Biochemist: The target is photosystem I assembly protein Ycf3 from Blepharisma stoltei.

Target sequence: MECYKEAIRIDPNNAKTYNDIGDIFLNEERLEEAINHYNDAIRINPNCAIYYSNKGNALDGLGRREEAMECYKEATRIDPNDADAYNDIGTISHNEERYEEAIKHYNDAIRINPNKALYYTNKGNALFWLGRREEATECYKEVIRIDPNAVGAYYSINYLL

Starting minibinder: MSKAEKKLLEYYAQYEQAPKWRKKRIIREVFRVLKGTTYDPDDPEDVAEFDRFKEEYSERVEELRRRRRR

Structural biologist: The structures and binding outcomes here all come from computational prediction, not measurement.

Biochemist: Does L64A/R68Y in the binder do anything to binding at all?

Structural biologist: Yes, it strengthens predicted binding, giving the best design so far. R68 only grazes the target, whereas tyrosine lies against target K141, I144, Y154 and I157, a largely hydrophobic patch that plausibly suits a ring. The smaller A64 keeps target N158 and adds Y154, so either mutation may contribute.

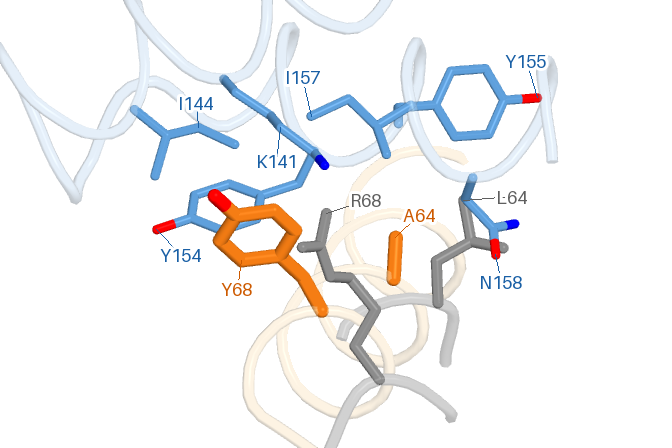
L64A/R68Y near target K141, I144, Y154, I157 and N158, with old side chains gray, new ones orange and target residues blue. These views use one predicted model apiece and draw its polar contacts as dashes; the text counts only contacts that most of the models share.

Biochemist: True or false: adding K6F/A64S strengthens binding.

Structural biologist: False; predicted binding is essentially unchanged, so neither mutation stays. F6 keeps target F128 and W129 and adds N125, while S64's backbone hydrogen-bonds to target N158. However, the binder shifts and its K3 loses a salt bridge to target E97, perhaps offsetting those gains.

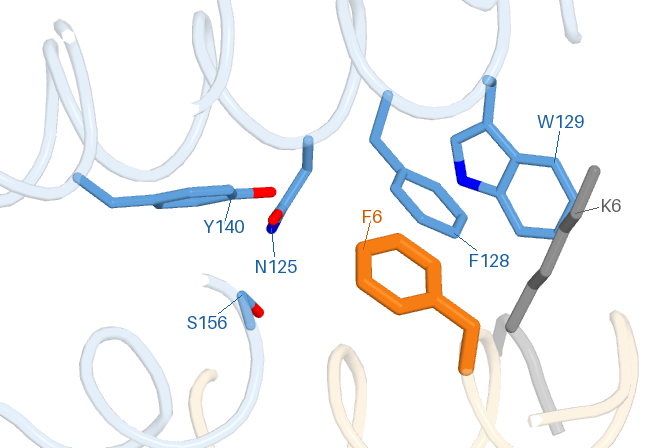
K6F beside target N125, F128 and W129.

Biochemist: Does L9I/Q14T/R65L weaken binding?

Structural biologist: No, modelled binding looks unaffected, and the mutant is set aside. I9 loses target F128 but keeps Y155 and Y159, and position 14 remains peripheral. L65 cannot make arginine's hydrogen bond to the target's P148 backbone, though it still meets Y154.

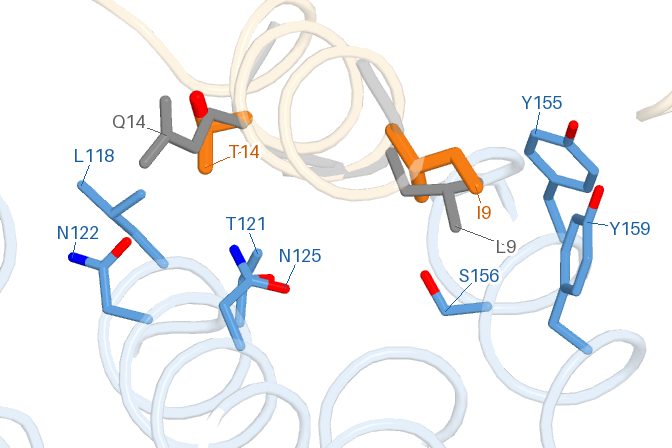
L9I/Q14T near target T121, Y155 and Y159.

Biochemist: Does K24R/R32K/R65K change binding at all?

Structural biologist: Not really, it's predicted to be neutral and isn't kept. Each swap preserves positive charge. R24 still contacts target N27 and E29, position 32 stays off the interface, and K65 keeps target Y154 while losing P148.

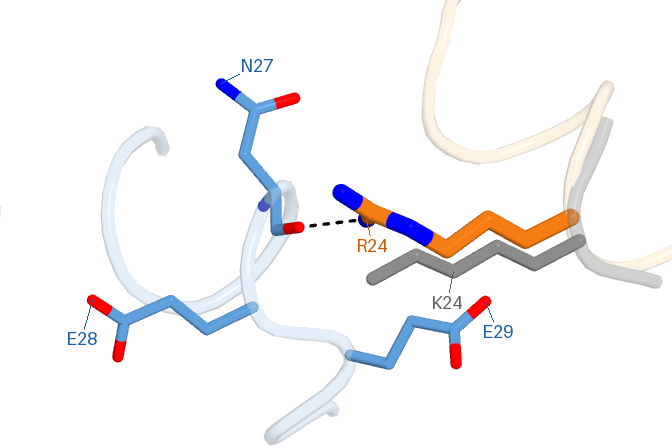
K24R beside target N27 and E29.

Biochemist: True or false: E10D/Q14F/R65A strengthens binding.

Structural biologist: False; predicted binding gets weaker. The mutations shorten E10, which hydrogen-bonds to target H94 and W129, enlarge position 14 and remove the arginine beside target Y154. The mutant cannot be placed reliably, so its contacts offer no explanation.

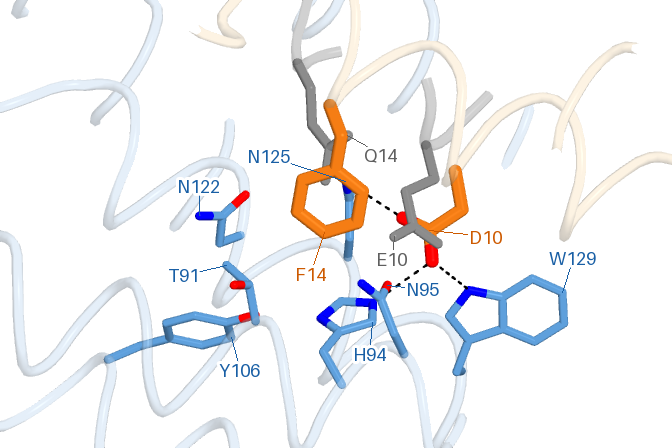
E10D/Q14F near target H94, N125 and W129.

Biochemist: Does E10D/R60I/Y68A weaken binding?

Structural biologist: Yes, in the prediction it does. D10 retains glutamate's hydrogen bonds, but I60 loses arginine's bond to target Y155, and A68 leaves the patch around target I144. Losing the ring is a plausible cause, though it isn't isolated.

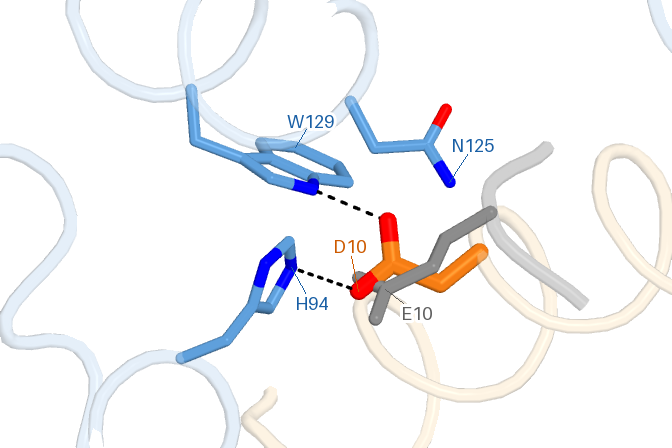
E10D beside target H94, N125 and W129.

Biochemist: Does R60Y/A64D affect binding?

Structural biologist: Yes, it weakens computed binding. Y60 touches target Y155 and Y159 but lacks arginine's hydrogen bond. D64 loses alanine's contact with target Y154, and a charge may sit poorly near that ring.

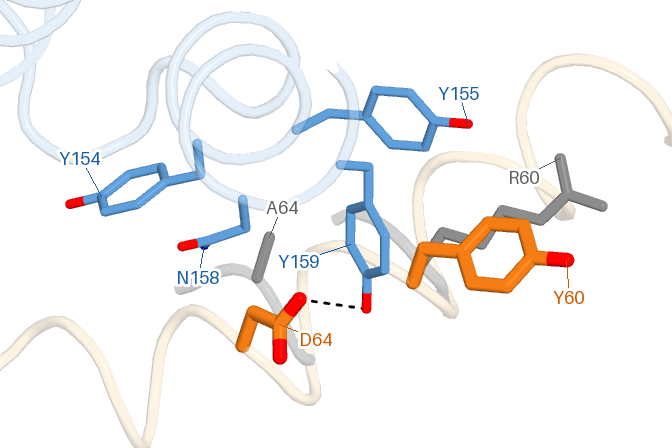
R60Y/A64D near target Y154, Y155, N158 and Y159.

Biochemist: True or false: L9F/Q14L/V61S strengthens binding.

Structural biologist: True, predicted binding improves, making this the best design so far. F9 trades target F128 and Y159 for L160, and L14 settles against target T121, which glutamine only brushes. S61 adds a hydrogen bond to the target's V151 backbone, something valine's side chain cannot offer. Their contributions can't be separated.

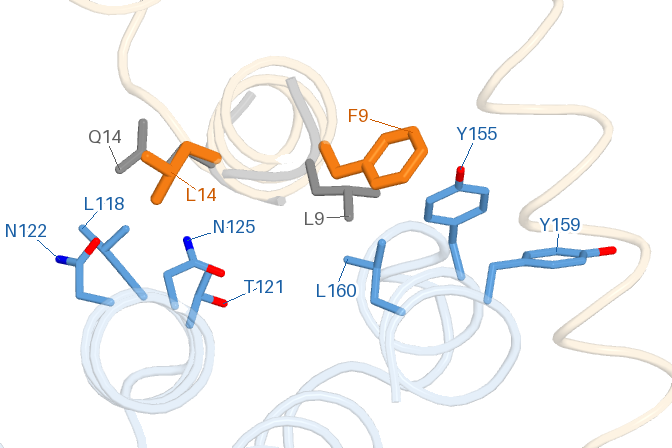
L9F/Q14L near target T121, Y155 and L160.

Biochemist: Does R65K alone weaken binding?

Structural biologist: No, predicted binding looks unaffected, and arginine stays. Lysine keeps target N149 and Y154 but loses the backbone bond to P148, suggesting that bond is dispensable.

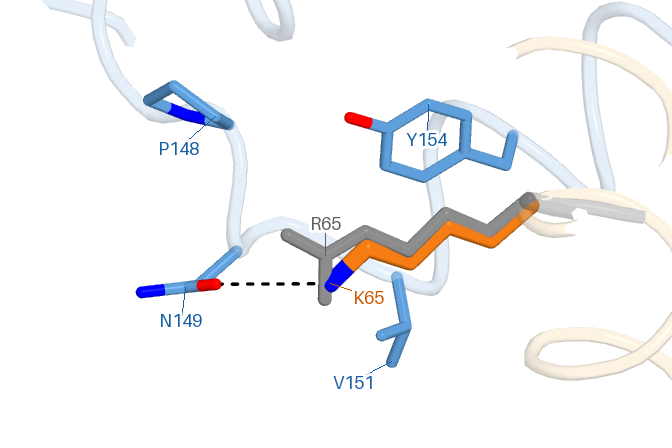
R65K beside target P148, N149 and Y154.

Biochemist: Does R28I do anything to binding?

Structural biologist: Not really, it's modelled as neutral and isn't adopted. Isoleucine gives up the salt bridge to target E29, which apparently adds little, as is common when water competes for charged groups.

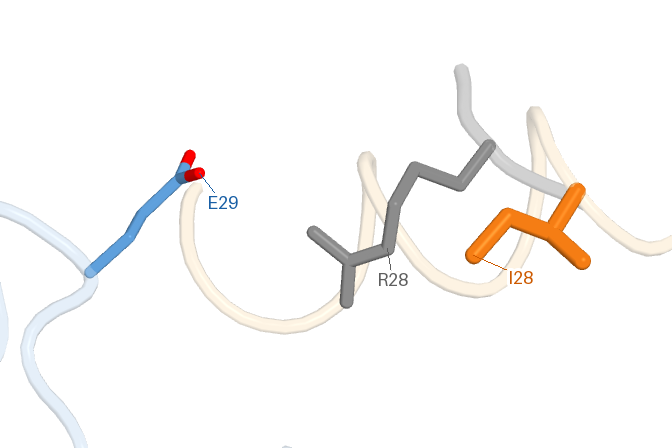
R28I near target E29.

Biochemist: True or false: K6I/R65L strengthens binding.

Structural biologist: False; computed binding gets weaker. I6 keeps target F128 and W129, while L65 exchanges hydrogen bonds to target P148 and N149 for contact with V151. That polar loss may matter, but R65L also appears in an earlier neutral mutant, so K6I could be responsible.

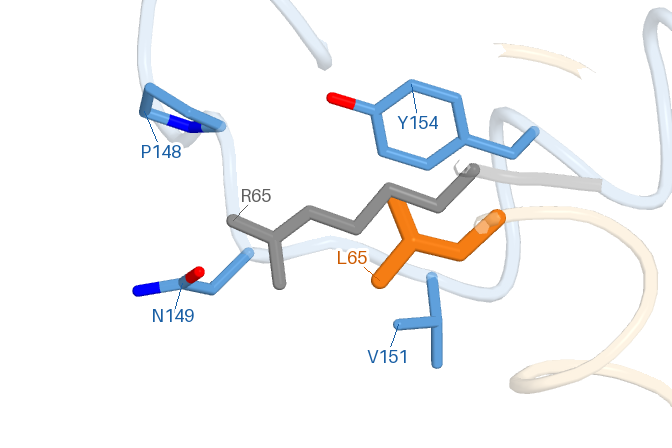
R65L beside target P148, N149, V151 and Y154.

Biochemist: Does F9Y/E10Y/S61V weaken binding?

Structural biologist: Yes, predicted binding falls sharply. No dependable pose emerges, so the cause is uncertain. The tyrosines might crowd the surface around target W129 and L160, and V61 lacks serine's hydroxyl for bonding to target V151.

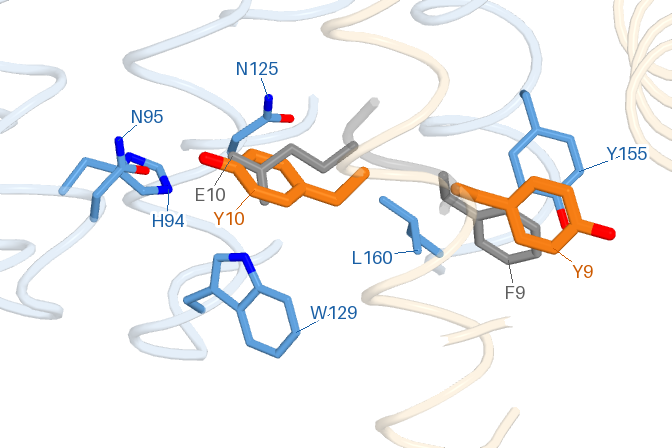
F9Y/E10Y near target H94, W129, Y155 and L160.

Biochemist: Does Y12W make any difference?

Structural biologist: Yes, it strengthens predicted binding and joins the best design so far. The contacts don't explain why: tyrosine touches target G152, while tryptophan has no consistent target partner.

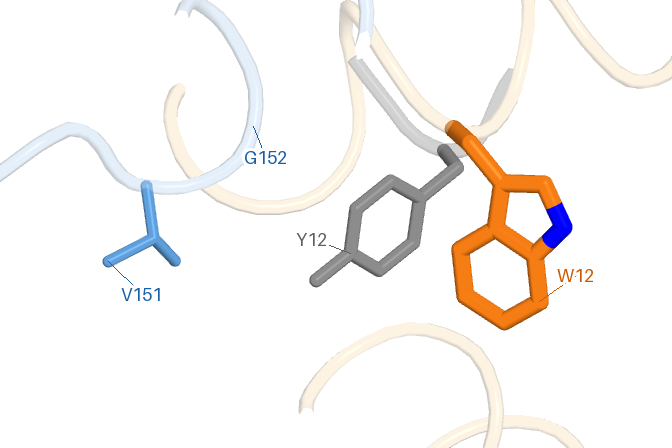
Y12W near target V151 and G152.

Biochemist: True or false: F9E/W21K/R65F strengthens binding.

Structural biologist: False; modelled binding gets much weaker. F9 by now nestles among target F128, Y140, S156, Y159 and L160, whereas glutamate reaches only Y155, probably because charge suits that largely hydrophobic site poorly. K21 trades target L26, N27 and N57 for a hydrogen bond to N54, and F65 loses arginine's hydrogen bonds. All could contribute.

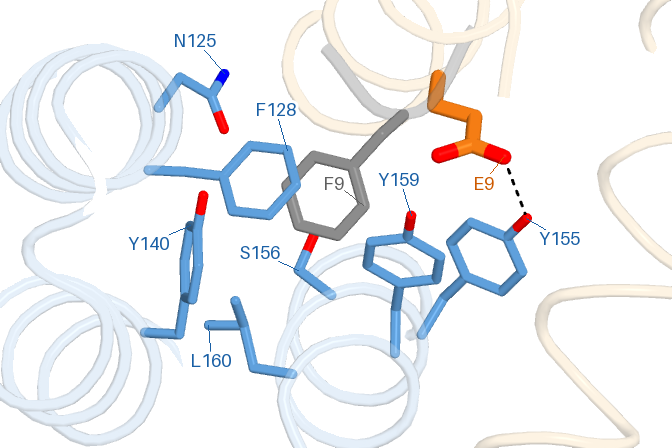
F9E near target F128, Y140, Y155, Y159 and L160.

Biochemist: Does E10V/W21Y/R65K weaken binding?

Structural biologist: No, it's predicted to strengthen it, and this becomes the best design so far. V10 gives up hydrogen bonds to target H94 and W129 but rests against F128 and W129, its backbone bonding to target N125. Y21 keeps a ring against target L26 and adds a hydrogen bond to N57. R65K alone is neutral earlier, so the other mutations probably supply the gain.

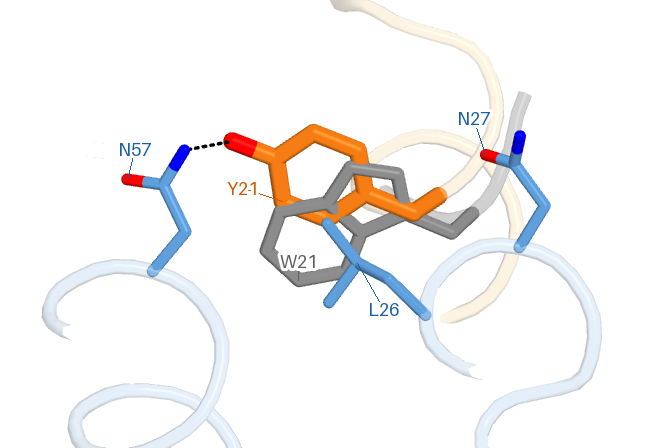
W21Y beside target L26, N27 and N57.

Biochemist: Does M1F/E16N/E62D affect binding at all?

Structural biologist: Yes, it weakens predicted binding. F1 loses target F128, and the shorter N16 loses target A150 and the hydrogen bond to G152's backbone. Position 62 stays marginal, making it a less likely cause.

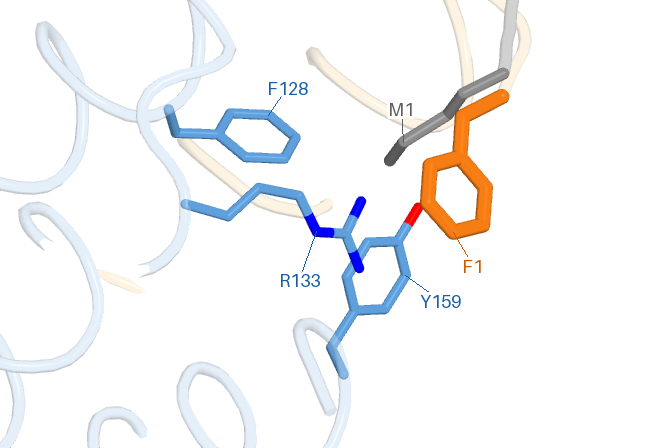
M1F near target F128, R133 and Y159.

Biochemist: True or false: V10L/E16F/R60V strengthens binding.

Structural biologist: False; computed binding gets far weaker. L10 adds target L160 and V60 adds target Y159, but F16 loses glutamate's hold on target A150 and G152. Binder F9 also leaves target F128 and Y140, perhaps displaced by its larger neighbor.

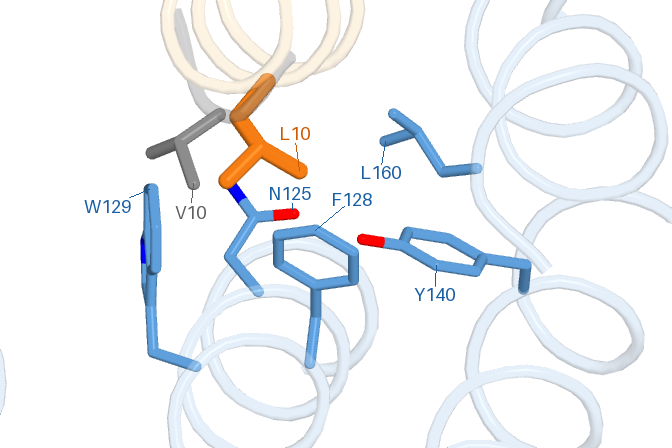
V10L near target F128, W129, Y140 and L160.

Biochemist: Does Q17N weaken binding?

Structural biologist: Yes, it's predicted to. Glutamine lies against target A117 and L118 and hydrogen-bonds to T121. Asparagine has the same amide on a shorter chain and only skims them, so reach appears to matter.

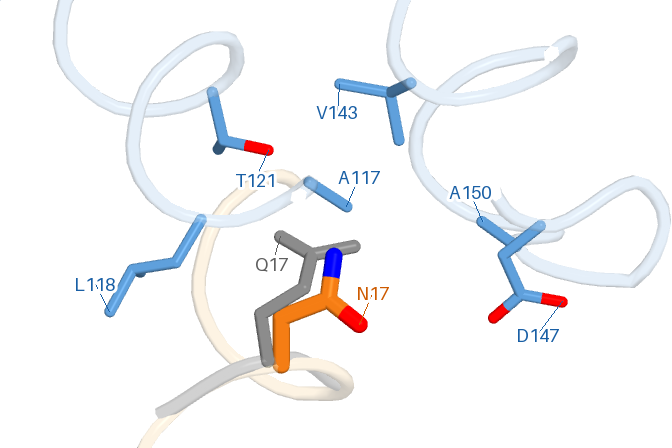
Q17N beside target A117, L118 and T121.

Biochemist: Does L14M/E16A do anything to binding?

Structural biologist: Yes, it greatly weakens predicted binding. M14 loosens the contact with target T121, and A16 loses target A150 and G152. Every mutant replacing E16 fares worse, suggesting its hydrogen bond matters, though none changes it alone.

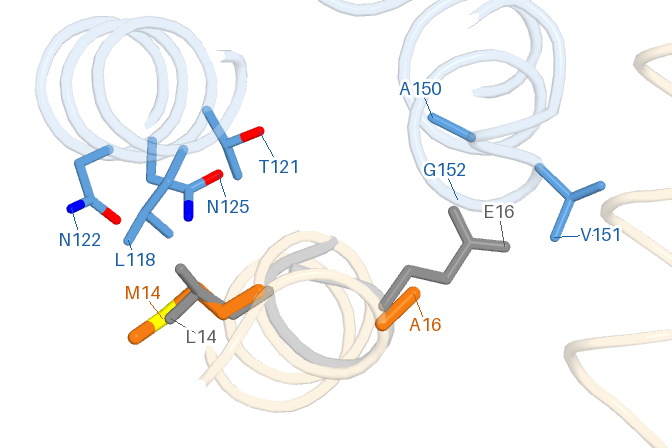
L14M/E16A near target T121, A150 and G152.

Biochemist: Which design is best overall?

Structural biologist: The one carrying L9F/E10V/Y12W/Q14L/W21Y/V61S/L64A/R65K/R68Y. It is predicted to bind far better than the start, with a confidently modelled interface.

Final sequence: MSKAEKKLFVYWALYEQAPKYRKKRIIREVFRVLKGTTYDPDDPEDVAEFDRFKEEYSERSEEAKRRYRR

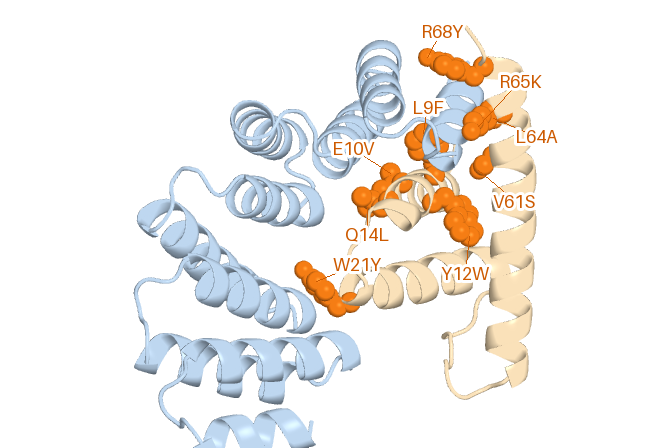
The final complex, with the target pale blue, the binder pale orange and mutated side chains as orange spheres.

Biochemist: What does this target want from a binder?

Structural biologist: On the binder's first helix, the predictions favor hydrophobic side chains: F9 and the compact V10 around target F128, and L14 against target T121. Beside them, long polar E16 and Q17 reach the target's G152 backbone and T121. W12 helps for unclear reasons.

On the second helix, they favor an aromatic at 21, with tyrosine able to bond to target N57. On the third, they favor small residues at 61 and 64, arginine at 60 beside target Y155, lysine or arginine at 65 near target N149, and Y68 against target I144, Y154 and I157.

They argue against acidic residues at binder positions 9 and 64, shortening Q17, replacing E16, or removing the rings at 21 and 68. Most of these preferences come from combined mutations, so individual roles remain inferences.